Shaping a minibinder for a MoaD/ThiS family protein

How do you cover a patch of aromatic and aliphatic side chains while also satisfying the polar groups around it? Nonpolar surfaces reward a close fit, but a histidine, a lysine or an exposed stretch of backbone needs a partner in return for the water it gives up. That is the problem posed by our target, a bacterial MoaD/ThiS family protein. Every structure here is computed, and every judgment about binding is drawn from those models, with nothing measured.

Here is the target: MKITLKLFASLAVHLPAEARSSHKVDLDVDPGTTVLDVIRRQGVPEALCAIVLIDGVWVARPDRATRAMSEGQVLAVWPPVAGG

And here is our starting binder, a helical protein of 94 residues: DSVEELKTTAEKLLGVLQEAIEEYKKELKKQPSSTMISLYNKIEAVKDEVMEEDDELEASRLFAKMQDLMEELWEESPEVDEIFNRLMAELLKQ

In the starting model, binder helix 1 lies against the target's I51, W58, W78 and V81. Helix 3 runs from the target's W58 across W78 to F8 and K6, and helix 4 reaches its H23, A9 and P80. Each variant is made from the best design so far, which I will call the reference, and is compared with it.

1. Relative to the starting design, N85D gives a better predicted binder. On helix 4, N85 only grazes the target's A9 and H23, whereas aspartate rests against A9 and hydrogen-bonds to H23. The two side chains are nearly the same size, so the likely advantage is that a carboxylate accepts a histidine's hydrogen bond more strongly. We carry this change forward.

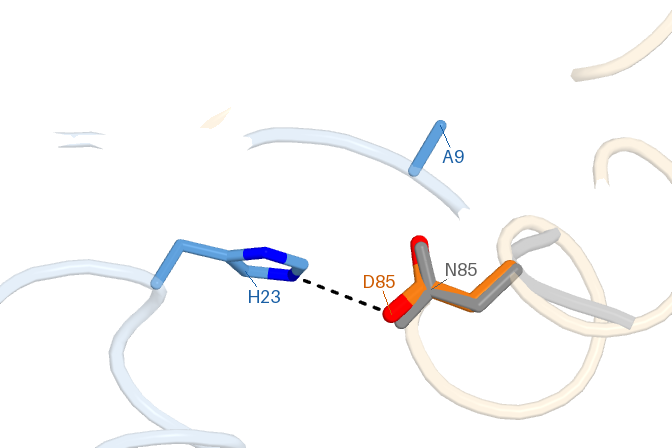
N85D beside target A9 and H23, with the old side chain in gray, the new one in orange and target residues in blue. Each close-up shows one of several predicted models, with close polar atoms joined by dashes; the text counts only contacts that most of the models share.

2. Applied to the reference, L92Q is predicted to be neutral for binding. Near the end of helix 4, leucine leans on the target's P80, while glutamine touches P79 and hydrogen-bonds to S10. Binder M70 and D85 lose their packing against target W78 and A9, respectively, so gains and losses may cancel. We keep leucine.

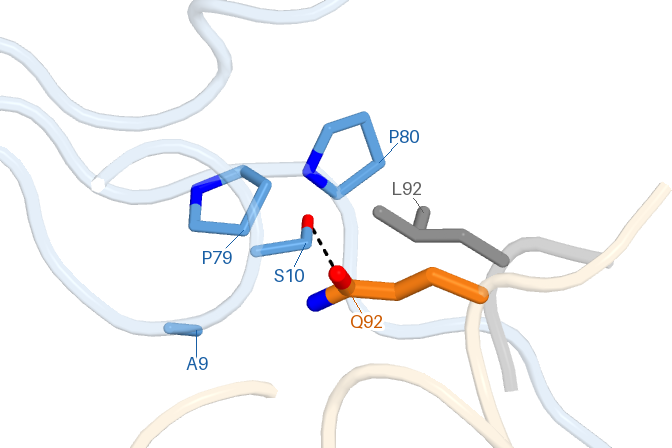
L92Q with target A9, S10, P79 and P80.

3. The L92F change severely compromises predicted affinity. The ring lies on the target's V81 and A82 instead of P80. Elsewhere, binder E5 loses contact with target W58, and binder M70 and F84 with target W78. Accommodating a rigid ring here may disturb the wider interface, and the reference stands.

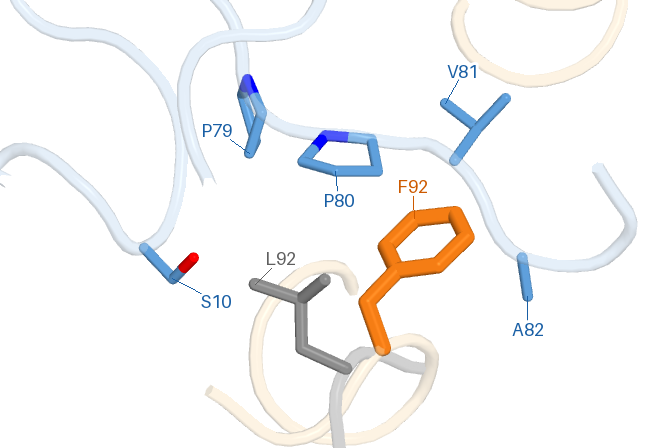
L92F with target S10 and P79 through A82.

4. The binder bearing K12V performs like the reference in the predictions. Lysine and valine both reach the target's V81 from helix 1, and a few packing contacts come and go elsewhere. The lysine's charge therefore seems dispensable, but the change is not adopted.

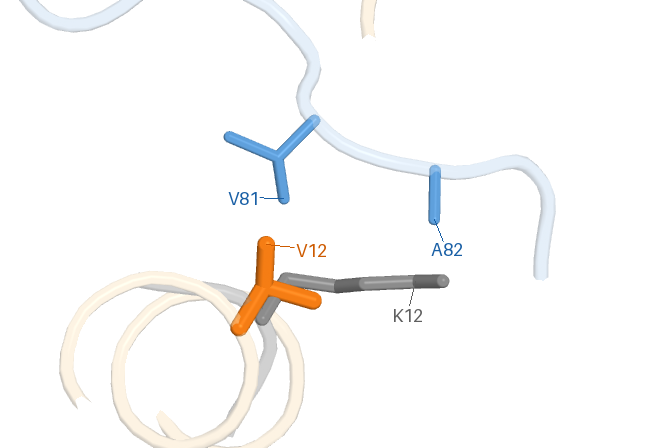
K12V near target V81 and A82.

5. Compared with the reference, T9L makes a far poorer predicted binder. T9, on helix 1, sits against the target's I51, and with leucine there the binder can no longer be placed reliably. That leaves no new contacts to interpret, though threonine's compact shape, its hydroxyl or both may matter. Threonine stays.

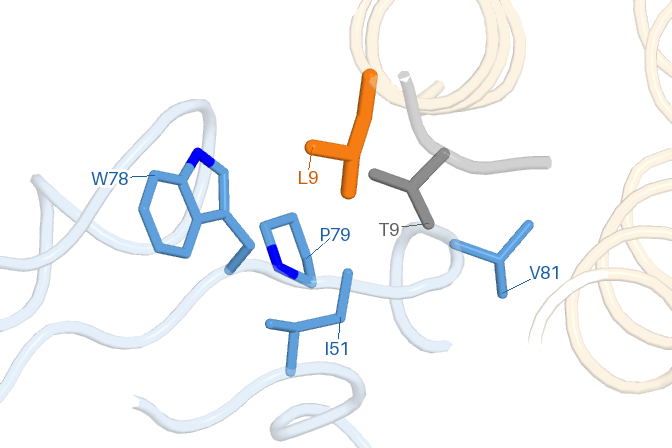
T9L among target I51, W78, P79 and V81.

6. Introduced into the reference, D85E strongly disfavors modelled binding. Glutamate keeps both the contact with the target's A9 and the hydrogen bond to H23, and it even adds packing against H23, so the contacts do not explain the loss. Perhaps the longer, more flexible chain pays a price to hold the same bond. We keep aspartate.

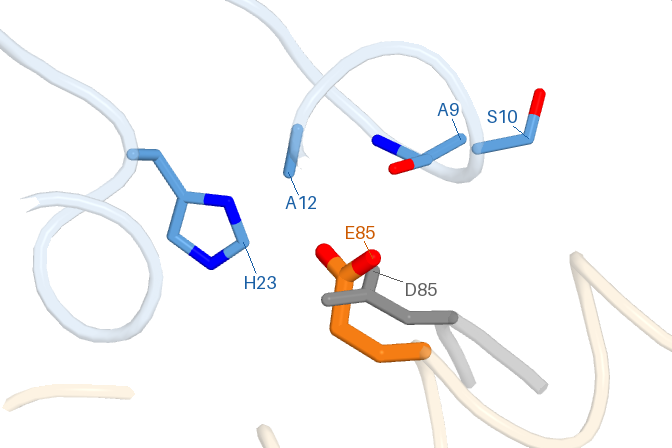
D85E with target A9, S10, A12 and H23.

7. The K12E change leaves predicted affinity about where it was. Glutamate touches the target's V81, as lysine does. Binder L13 and M88 also gain contact with V81, while binder E5 loses target A50. Since even charge reversal is tolerated, this contact probably relies on the side chain's carbon atoms. The reference is unchanged.

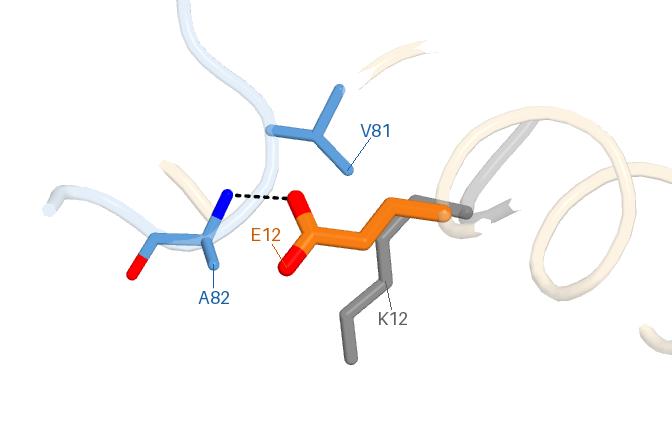
K12E next to target V81 and A82.

8. The variant carrying E56L is expected to bind about as well as the reference. On helix 3, glutamate only brushes the target's W58. Leucine packs against that ring, and binder S2 gains a hydrogen bond to it. Leucine is a natural partner for tryptophan, yet the added contacts bring no clear benefit, and we keep E56.

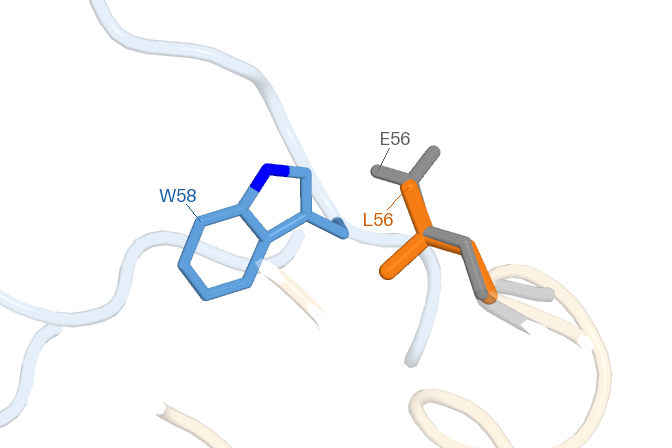
E56L beside target W58.

9. Relative to the reference, D81N yields a better predicted binder. On helix 4, D81 hydrogen-bonds to the target's H23, while asparagine bonds to the backbone of target S21, and several packing contacts shift elsewhere. An amide can donate a hydrogen bond as well as accept one, and it may also ease repulsion with binder D85, a helical turn away. The reference now carries N85D+D81N.

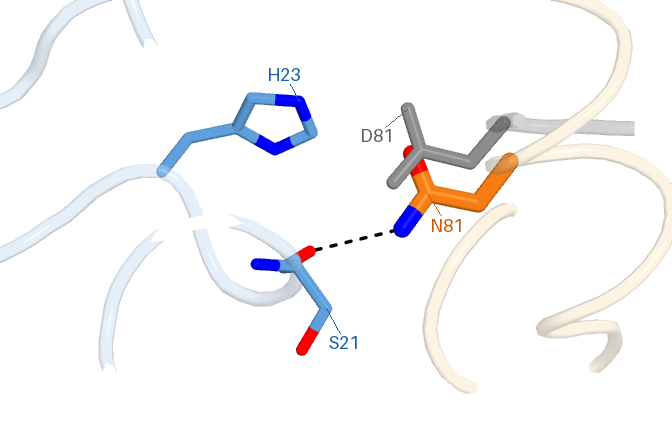
D81N with target S21 and H23.

10. Applied to this reference, L92I is neutral for computed binding. Leucine now rests on the target's P79, and isoleucine gives that up for a faint touch on S10. This suggests that the proline contact is worth little on balance. The change is not kept.

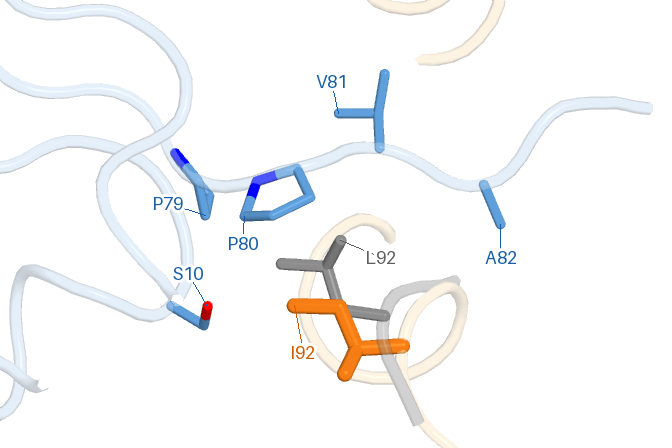
L92I near target S10 and P79 through A82.

11. The L92Y change compromises predicted affinity. Tyrosine loses leucine's contact with the target's P79 and finds no lasting partner. As with phenylalanine, a bulky ring seems hard to accommodate beside this target loop, so we set the variant aside.

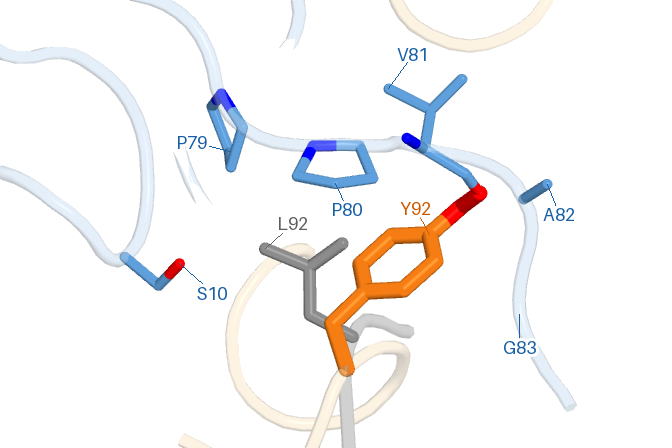
L92Y with target S10 and P79 through G83.

12. The binder bearing M88K falls far short of the reference in predicted binding. M88, on helix 4, lies against the target's A9, and the lysine variant has no dependable placement on the target. The side chains are similar in length, so a plausible cause is the cost of pushing a charge into a nonpolar contact. Methionine stays.

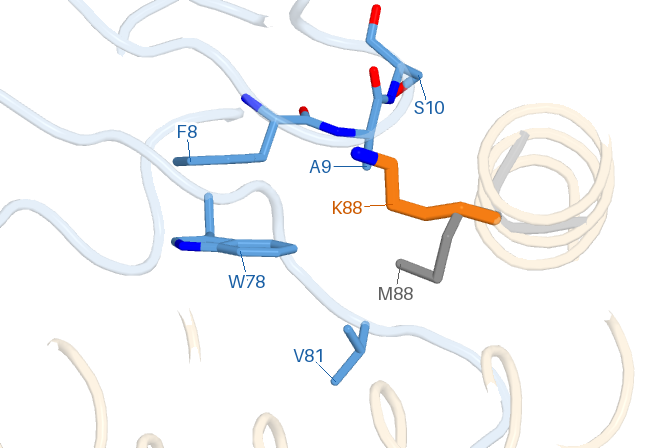
M88K overlaid on the earlier design's pose, with target F8, A9, S10, W78 and V81.

13. Against the reference, T9V makes a much poorer predicted binder. Both residues touch the target's I51 and V81, so the contacts offer no explanation. Notice, though, that valine is nearly threonine's shape, with a methyl in place of the hydroxyl. That points to a role for the hydroxyl, although no hydrogen bond from it to the target is seen. We keep T9.

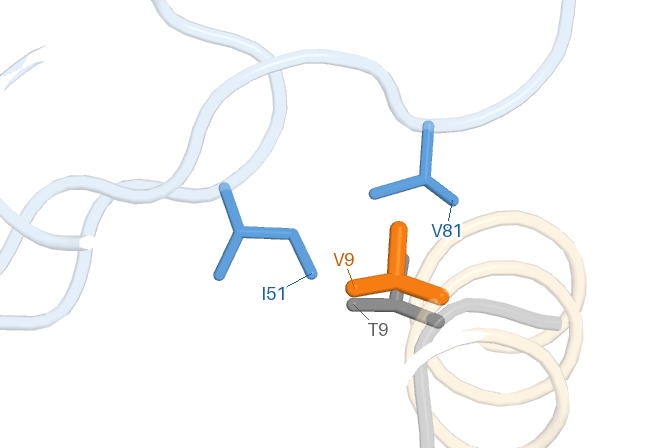
T9V with target I51 and V81.

14. Made in the reference, D85G heavily disfavors predicted binding. Aspartate both packs against the target's H23 and hydrogen-bonds to it, and with glycine the model finds no trustworthy arrangement. Glycine removes the bonding group and tends to loosen helices, and either effect could contribute. Aspartate remains.

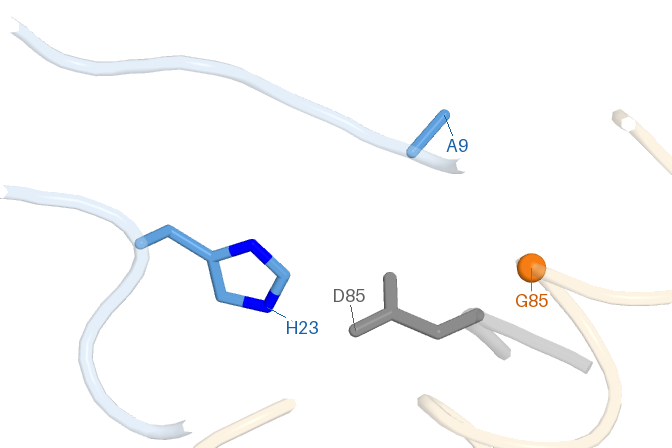
D85G beside target A9 and H23.

15. The S60L change sharply reduces expected affinity. From helix 3, serine hydrogen-bonds to the target backbone at G56 and W58 and nestles against V57 and W58. With leucine, the binder's position becomes uncertain. A leucine side chain cannot form hydrogen bonds and is probably too large for so close an approach, so serine stays.

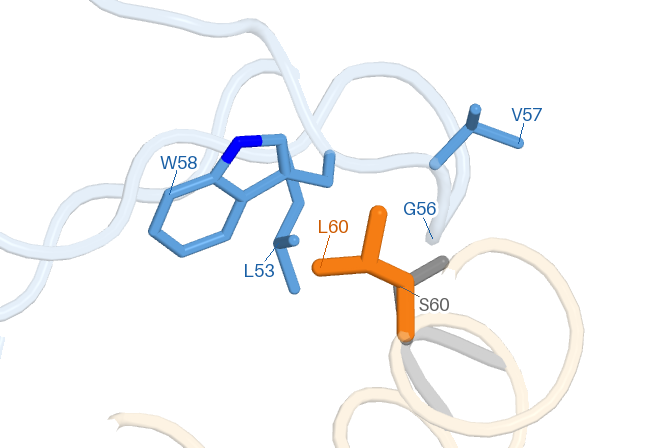
S60L overlaid on the earlier design's pose, with target L53, G56, V57 and W58.

16. The variant with T9I underperforms the reference by a wide margin in the predictions. Isoleucine still meets the target's I51 and V81, but binder E5 loses target I51 and W58, and binder S60 loses its bond to the backbone of target G56. Extra bulk may add to the trouble, although what all three replacements share is the missing hydroxyl. Threonine is retained.

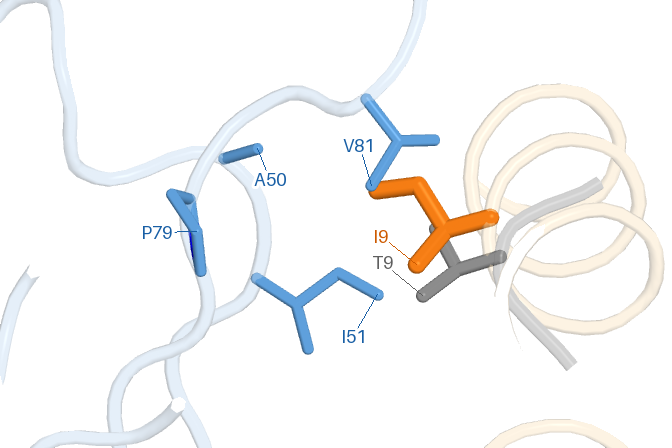
T9I among target A50, I51, P79 and V81.

17. Relative to the reference, L92A makes a better predicted binder. Alanine gives up leucine's packing on the target's P79 and only skims S10, so new contacts cannot account for the gain. A small residue that favors helices may let the end of helix 4 sit more comfortably beside the target loop. We carry L92A forward.

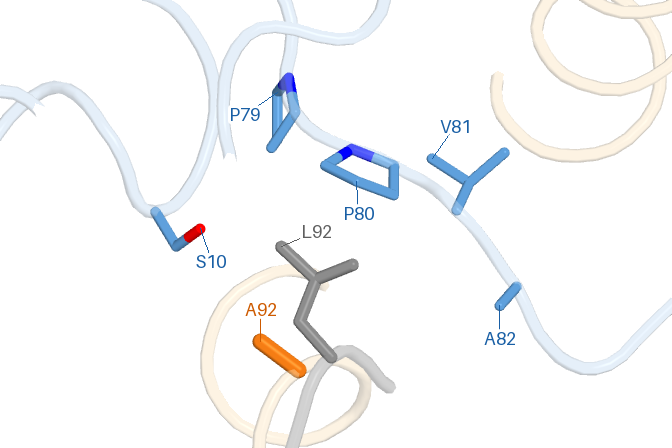
L92A with target S10 and P79 through A82.

18. Applied to the new reference, Q67E is predicted to be binding-neutral. On helix 3, glutamate keeps glutamine's contact with the target's F8 and its hydrogen bond to W78, but loses the packing on W78. Binder S60 gains contact with target V57, and binder F63 loses target L53. Either side chain can accept a bond from the indole NH, which may explain the tie. Glutamine stays.

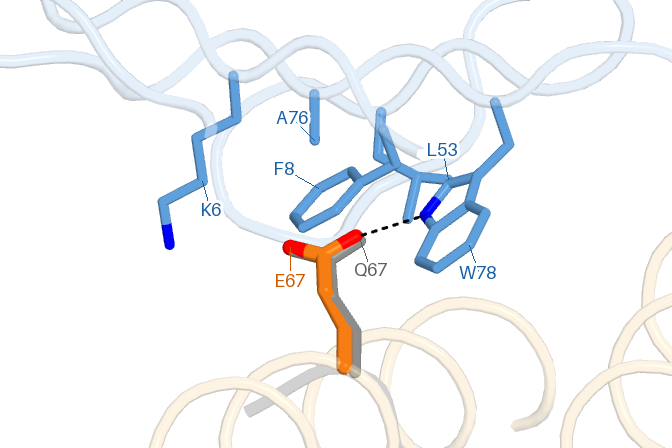
Q67E among target K6, F8, L53, A76 and W78.

The best design overall is thus N85D+D81N+L92A, with all three changes on helix 4. It is predicted to bind far better than the starting design, and its interface is modelled with confidence.

Here is its sequence: DSVEELKTTAEKLLGVLQEAIEEYKKELKKQPSSTMISLYNKIEAVKDEVMEEDDELEASRLFAKMQDLMEELWEESPEVNEIFDRLMAELAKQ

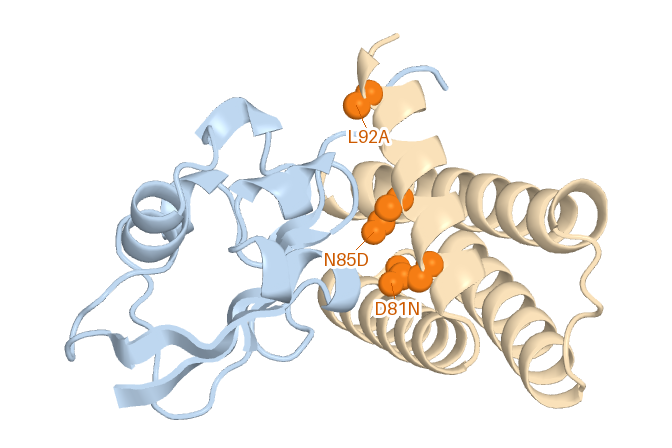
The whole final complex, with the target in pale blue, the binder in pale orange and the side chains that differ from the start as orange spheres.

So what does this target want from a binder? In the models, binder L6, L13, F63 and W74 cover the nonpolar surface formed by target F8, I51, L53, W58 and W78, and binder E71 forms a salt bridge with target K6. None of these is varied here, so their importance is inferred from contacts alone.

Among the binder positions tested, the predictions favor threonine at 9 against target I51 and V81, a small hydrogen-bonding serine at 60 against the target backbone, and nonpolar methionine at 88 against target A9. They also favor a short carboxylate at 85 for target H23 and, alongside it, a neutral amide at 81 for the backbone of target S21. At 92 they prefer alanine. Positions 12 and 56 appear permissive, and 67 accepts either glutamine or glutamate as a partner for target W78.

The predictions argue against purely aliphatic replacements at 9, leucine's bulk at 60, a positive charge at 88, a longer or missing side chain at 85, and aromatic rings at 92. Here they reward well-placed polar groups and a small residue at the edge of the interface more than added hydrophobic bulk.